# A nanobody against a halobacterial output domain

How do you hold on to a surface made of strands, a stretch of helix and loops, where small hydrophobic side chains mingle with histidines and charges? Every polar group you bury must give up water and needs a partner in return. That is the problem posed by our target, a halobacterial output domain-containing protein from Natrialbaceae.

Here is the target, possibly one domain of the full protein: MEPEPRLNATAGSSSPTSVHHDFSGSQTASLAVIETVAAVSRMDPIELPPLYDVINPDALNTLFEPHERRTDSELRIEFSYNGFDIVVREGPEVVVRLED

And here is the starting nanobody: EVQLVESGGGVVQPGGSLRLSCVASRITLSDRSVAWYRQTPGNQRDWLATISIPGNTYYADSVKGRFTVSRDNAKNTVYLQMNSLRPEDTALYYCRDQRDGYWGQGTLVTVSS

A model of the two together, with the target as the first chain:
């Protein structure tokens, strides 16, 4: 039985240019990144390389922590993880680019 | 037997909106990921959006900001709200149970002036 968080589980389907995931205050930014990359990669999150190898997860979580007012519409963090280009930005959202 | 039934397709002008429904029988959609795909003749199916068990939503770049996937557990139904429709959105739309791989029959969306 395949792991639950599969985005595109069908062989022969075309790939999008990027995958977008909006996350809420109940999901931390680091968890959002891990779960999105796992889903894109068709892997369980435990199979991924540790996120801390490429970015400090606690720092990332602090930057995107929910608060009463968020006025910084320019907040944007970019890094590479598991072979993908990742953007975490206002929304808040994770964008995983599926480069050719 | 397990069935997924899509509905809500039709003909709409560019800029219009449609809401598709995927109703399941003999399986519970709240305990699996459900995805929407579309297909044009001669092409592979394109993945569009997925809603996961906890309710996380994921979108392909081609539909982000225009399409919204959601779930109503009481009705065992997953929806695809499609706004700002374009002629290139014309396709046969399918839902798929990502756990066991069941497909619906598809519902046709035509965006034409």
């Amino acid at each position: 039985m395949e792991p639950e968080p599969r985005l595109n589980a069908t062989a022969g389907s075309s790939s999008p240019t990027s995958v977008h995931h909006d996350f809420s205050g109940s999901q931390t930014a680091s968890l959002a990144v891990i779960e999105t990359v796992a889903a894109v990669s068709r892997m369980d999150p435990i199979e991924l390389p540790p996120l801390y190898d490429v970015i400090n997860p606690d720092a990332l979580n602090t930057l995107f922590e929910p608060h009463e007012r968020r006025t910084d519409s320019e907040l944007r963090i970019e890094f590479s993880y598991n072979g993908f280009d990742i953007v975490v930005r206002e929304g808040p959202e994770v964008v995983v680019r599926l480069e050719d | 037997e397990v069935q997924l039934v899509e509905s809500g397709g039709g003909v709409v002008q560019p800029g219009g909106s449609l809401r598709l429904s995927c109703v399941a029988s003999r399986i519970t959609l709240s305990d699996r990921s459900v995805a929407w795909y579309r297909q044009t003749p001669g092409n592979q199916r394109d993945w569009l959006a997925t809603i996961s068990i906890p309710g996380n939503t994921y979108y392909a770049d081609s539909v982000k900001g225009r399409f919204t996937v959601s779930r109503d557990n009481a009705k065992n139904t997953v929806y695809l709200q499609m706004n700002s429709l374009r002629p290139e959105d014309t396709a046969l739309y399918y839902c798929r149970d990502q756990r066991d791989g069941y497909w619906g029959q598809g519902t046709l969306v035509t965006v034409s002036s």

The structures and binding changes I describe are computational predictions, not observations. Numbering runs sequentially along each chain, without an antibody scheme. We compare each variant with the parent, meaning the best design so far.

## CDR2 and the target's histidines

We begin with two binder substitutions, Y58H and Q98G. Tyr58 rests against the target's Leu7, Val19, His21 and Thr36, while Gln98, in CDR3, hydrogen-bonds to the target backbone at Arg6 and Leu7. Predicted binding under this pair is severely impaired, and no reliable complex emerges. A smaller, more polar ring and a lost side chain could each be costly, but we cannot separate them.

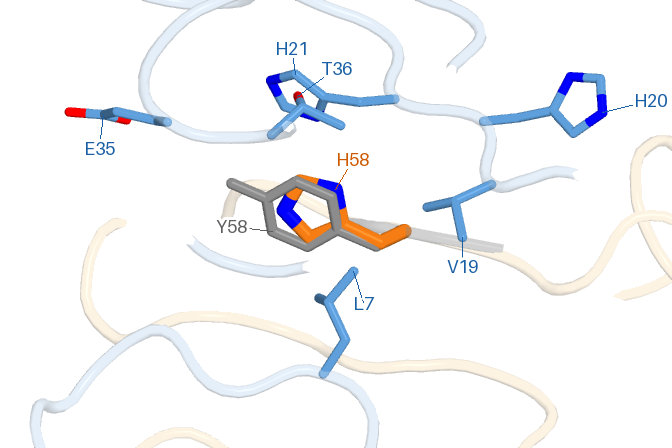
Y58H is overlaid on the parent's pose near target Leu7, Val19, His21 and Thr36, with the old side chain gray, the new one orange and target residues blue. In every panel, a dashed line is a polar contact in that particular model; the discussion ignores those that don't recur across predictions.

Now take Y58F, which removes only the hydroxyl from that same tyrosine. The direction of predicted binding? Essentially flat, so the parent stays. Phe58 keeps the tyrosine's partners and adds target Ala39, while binder Arg96 loses its hydrogen bond to target Thr10. The hydroxyl appears dispensable.

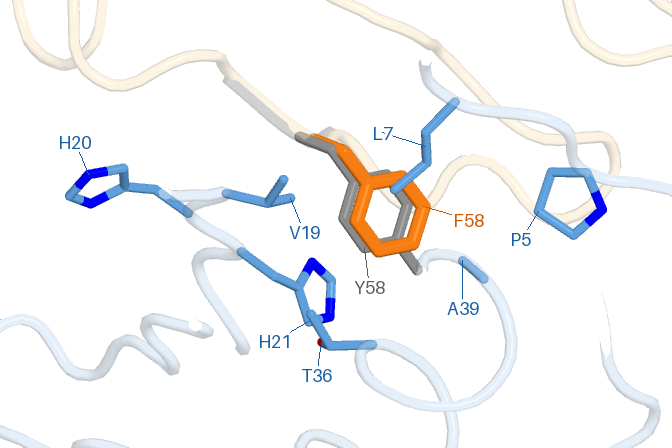
Y58F is shown with target Leu7, Val19, His21, Thr36 and Ala39.

Next door is T57P, where the binder's threonine uses its backbone to hydrogen-bond with target His21. Grafting proline onto the parent greatly loosens its modelled grip, leaving no trustworthy pose. Proline has no amide hydrogen and restricts the backbone, and either feature could disrupt that bond.

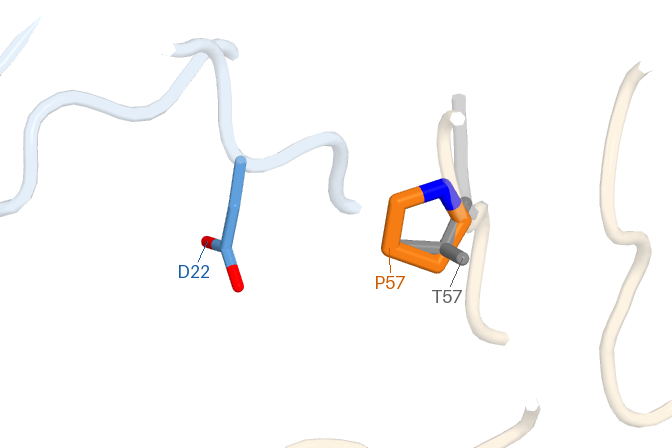
T57P is overlaid on the parent's pose near target Asp22.

On the other side we have Y59L. Binder Tyr59 pairs, backbone to backbone, with target His20. Here leucine raises predicted binding, and this variant becomes the parent. The backbone bond survives and binder Arg96 lets go of target Thr10, so the contacts do not explain the gain.

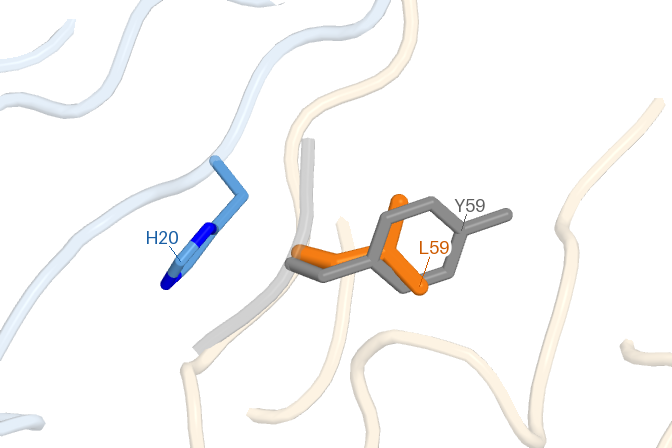
Y59L is shown beside target His20.

What about L59M, at the leucine that now makes this backbone bond? Binding under methionine is predicted to be impaired, and we keep leucine. The bond to target His20 is still there. Perhaps leucine's branched shape supports the local structure better than either methionine or tyrosine.

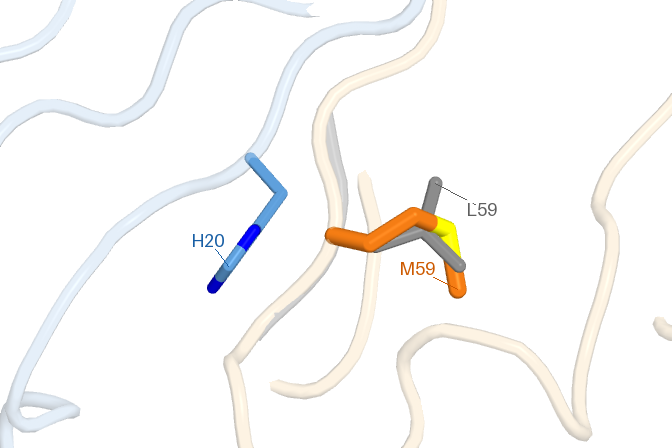
L59M is shown beside target His20.

## Around the three binding loops

Over in CDR3, R99I replaces an arginine that only grazes target Pro5. The computed direction is steeply downward, with no dependable complex. So faint a contact cannot account for that; the arginine may matter for loop shape or overall charge.

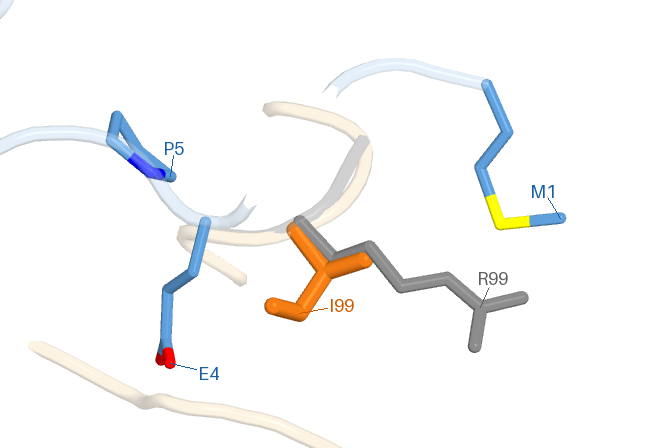
R99I is overlaid on the parent's pose near target Met1, Glu4 and Pro5.

Back in CDR2, we combine N56H and Y58M. Asn56 leans on target His21 and hydrogen-bonds to Glu35, while Tyr58 covers the target patch of Leu7, Val19, His21, Thr36 and now Ala39. Adding the pair sharply weakens the predicted grip, and the binder finds no convincing placement. Losing the aromatic ring is a plausible cause, but so is disturbing the asparagine's bond.

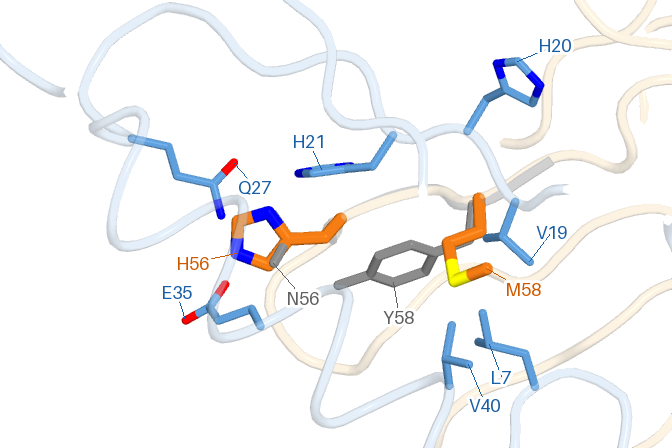
N56H and Y58M are overlaid on the parent's pose near target Leu7, Val19, His21 and Glu35.

Consider S33K with T57S. Ser33, in CDR1, brushes target Glu4, and Thr57 makes its backbone bond to target His21. Here the pair lowers predicted binding, so the parent stands. Lys33 finds no lasting partner, and Ser57 keeps the bond. Nearby, binder Thr50 and Tyr58 both lose target Leu7, and Tyr58 also loses Val19. That thinner packing may explain the decline, though we cannot assign it to either substitution.

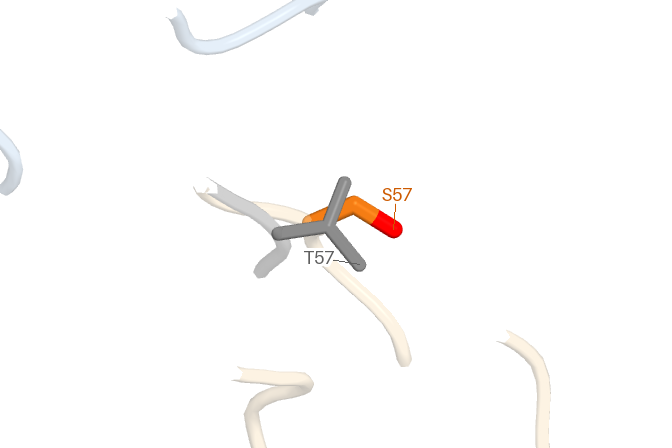
T57S is shown with no target residue close enough to draw.

Staying in CDR1, R32Y changes an arginine with no persistent target contact. Modelled binding is preserved, and we leave the parent as it is. The tyrosine finds no steady partner either, which probably explains the indifference. Hydrogen bonds do appear from binder Gln44 to the target's Gly12 backbone and from binder Arg96 to target Thr10, without evident benefit.

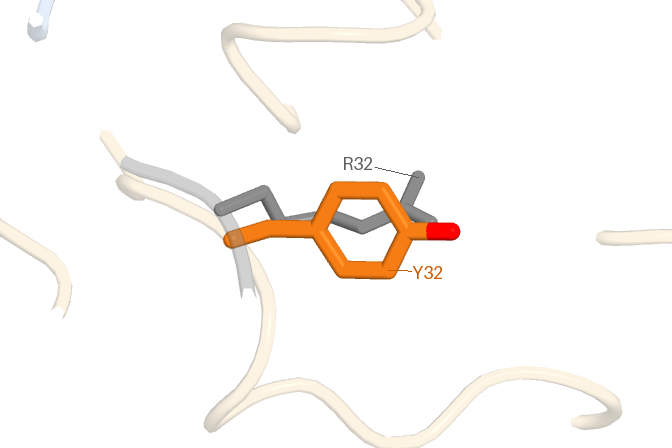
R32Y is shown with no target residue within drawing range.

## CDR2 against the helix

Now we pair T50L with Y58F. Binder Thr50 sits against target Leu7, and Tyr58 spans the patch from Leu7 to Ala39. The predicted direction is upward, and both substitutions go into the parent.

Leu50 just reaches target Ala39. Phe58 leaves Leu7 and Val19 and lies against His21 and the helix residues Glu35, Thr36 and Ala39. Elsewhere, binder Trp47 gains a backbone bond with target Ser14, and binder Arg96 comes close to the like-charged target Arg42. The interface seems to have resettled. Since Y58F was neutral in an earlier parent, leucine may contribute, but we never see it alone.

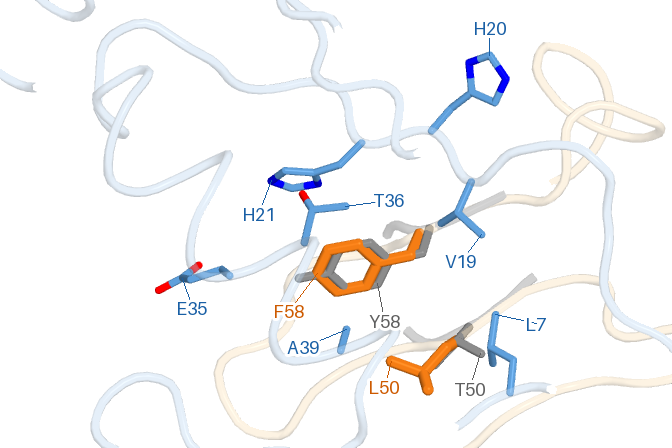
T50L and Y58F are shown with target Leu7, His21, Glu35, Thr36 and Ala39.

Then come T28S and F58N. Thr28, in CDR1, has no stable contact, whereas Phe58 lies between the target's His21 and its helix. Grafting these onto the parent drastically loosens the computed grip, and no credible pose remains. Their locations make position 58 the likelier cause, although the pair cannot establish that.

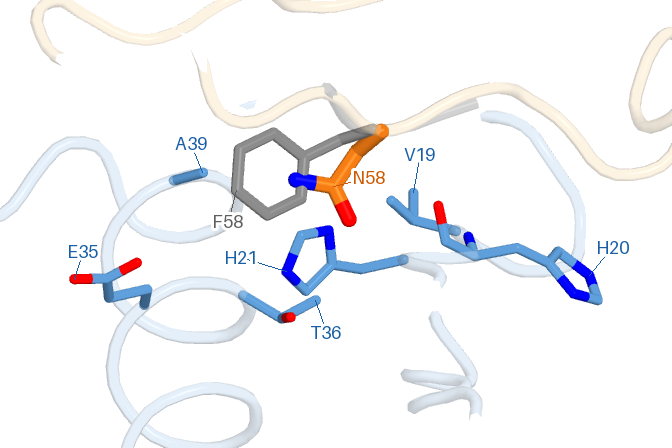
F58N, from the paired variant, is overlaid on the parent's pose near target His21, Glu35, Thr36 and Ala39.

So take F58N by itself, replacing the same ring. Here asparagine lowers predicted binding steeply, again without a reliable complex. This substitution is therefore sufficient for the collapse, presumably because a small polar amide cannot cover the surface that the ring does.

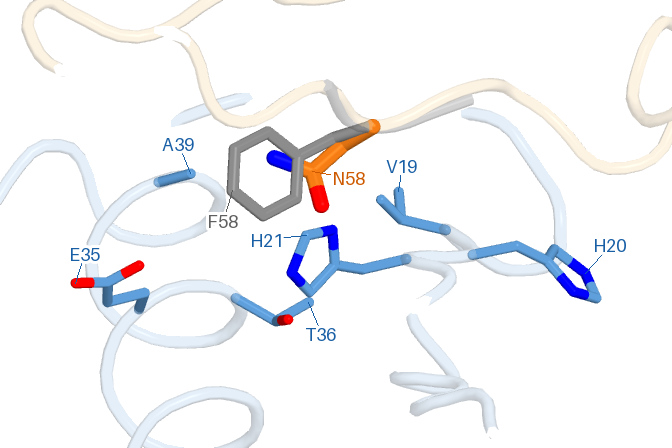
F58N alone is overlaid on the parent's pose near target His21, Glu35, Thr36 and Ala39.

## Two sides of the helix region: CDR3 and CDR2

Turn to Q98D. In the current parent, binder Gln98 has only a glancing contact with target Arg42. Predicted binding under aspartate is improved, and we carry it forward. Asp98 forms a salt bridge with Arg42, a likely source of the gain. Its negative charge may also ease the repulsion between that arginine and the binder's Arg96.

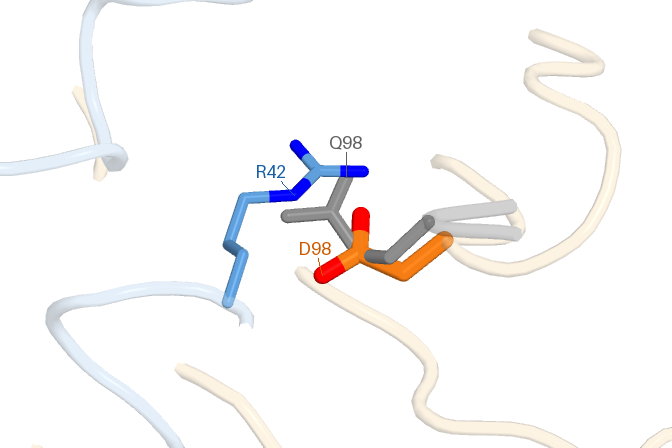
Q98D is shown beside target Arg42.

With F58S, we return to the ring resting on target His21, Glu35, Thr36 and Ala39. The modelled direction is sharply downward, with no well-defined pose, so phenylalanine stays. Serine probably leaves most of that space empty.

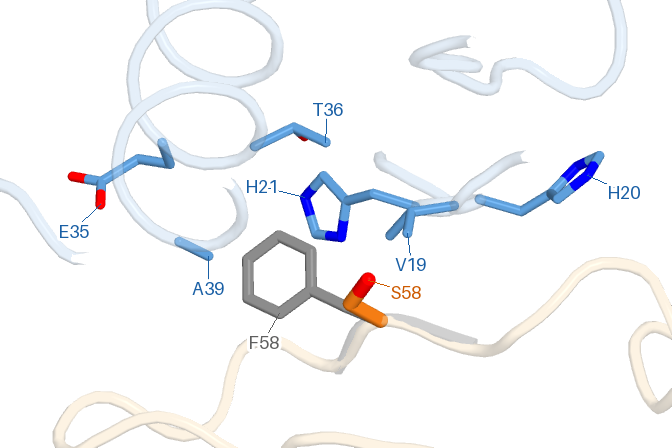
F58S is overlaid on the parent's pose near target His21, Glu35, Thr36 and Ala39.

D98E lengthens the binder's salt-bridge partner for target Arg42 by one carbon. This graft leaves the predicted grip about unchanged, and we retain aspartate. Glutamate makes the same bridge, suggesting that charge matters more here than exact reach.

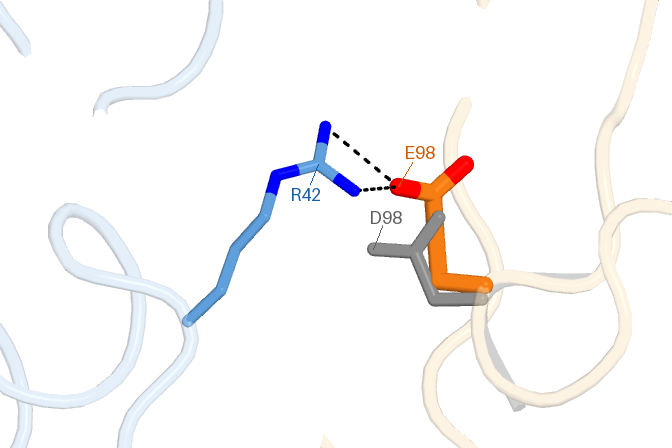
D98E is shown beside target Arg42.

F58L puts an aliphatic side chain in place of the ring between target His21 and the helix. Here leucine lowers computed binding dramatically, and no secure pose is found. Hydrophobicity alone seems insufficient; the site probably needs the breadth and flat face of a large ring.

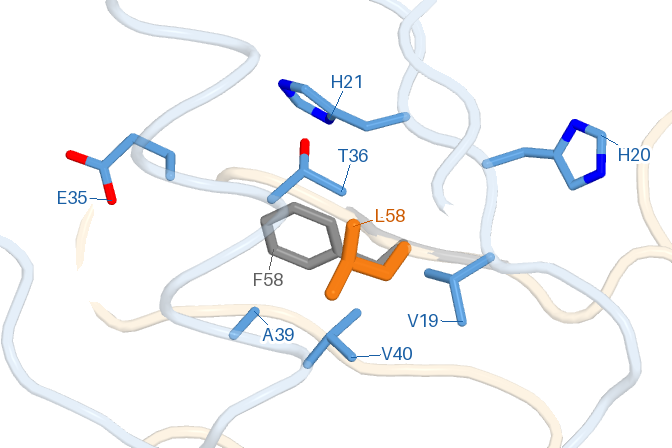
F58L is overlaid on the parent's pose near target Val19, His21, Glu35, Thr36 and Ala39.

## What this target wants

The best design carries T50L, Y58F, Y59L and Q98D. It is predicted to bind far better than the starting nanobody, with a confidently modelled interface.

Its sequence is: EVQLVESGGGVVQPGGSLRLSCVASRITLSDRSVAWYRQTPGNQRDWLALISIPGNTFLADSVKGRFTVSRDNAKNTVYLQMNSLRPEDTALYYCRDDRDGYWGQGTLVTVSS

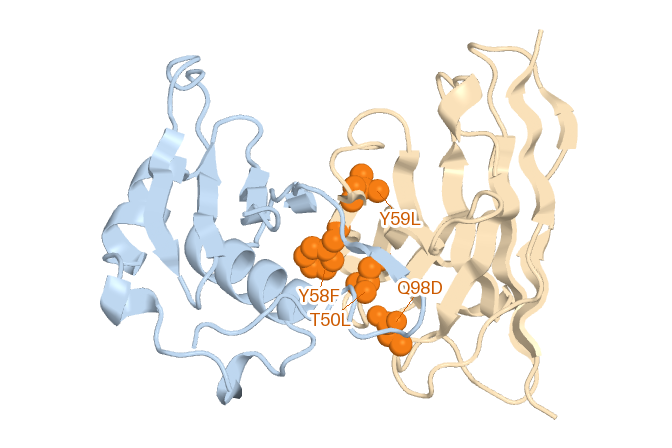
The whole final complex shows the target in pale blue and the binder in pale orange, with side chains that differ from the start as orange spheres.

The binder's framework supplies much of the contact, though no variant tests it. Residues 44 to 47 lie along target Gly12 to Ser14, with Trp47 also covering Leu7, Pro16 and Val19. Binder Asp61 hydrogen-bonds to the target backbone at Thr17 and Ser18, and binder Lys64 forms salt bridges with target Asp22 and Glu93.

Within the binder's loops, the predictions favor a large aromatic at 58 against target His21 and the helix: phenylalanine or tyrosine, with phenylalanine best accompanied by Leu50. They favor intact backbone bonds from 57 and 59 to target His21 and His20, with leucine preferred at 59, and an acid of either length at 98 facing target Arg42.

They disfavor small or aliphatic side chains at 58, proline at 57 and isoleucine in place of Arg99, a reminder that a residue can matter even when it hardly meets the target.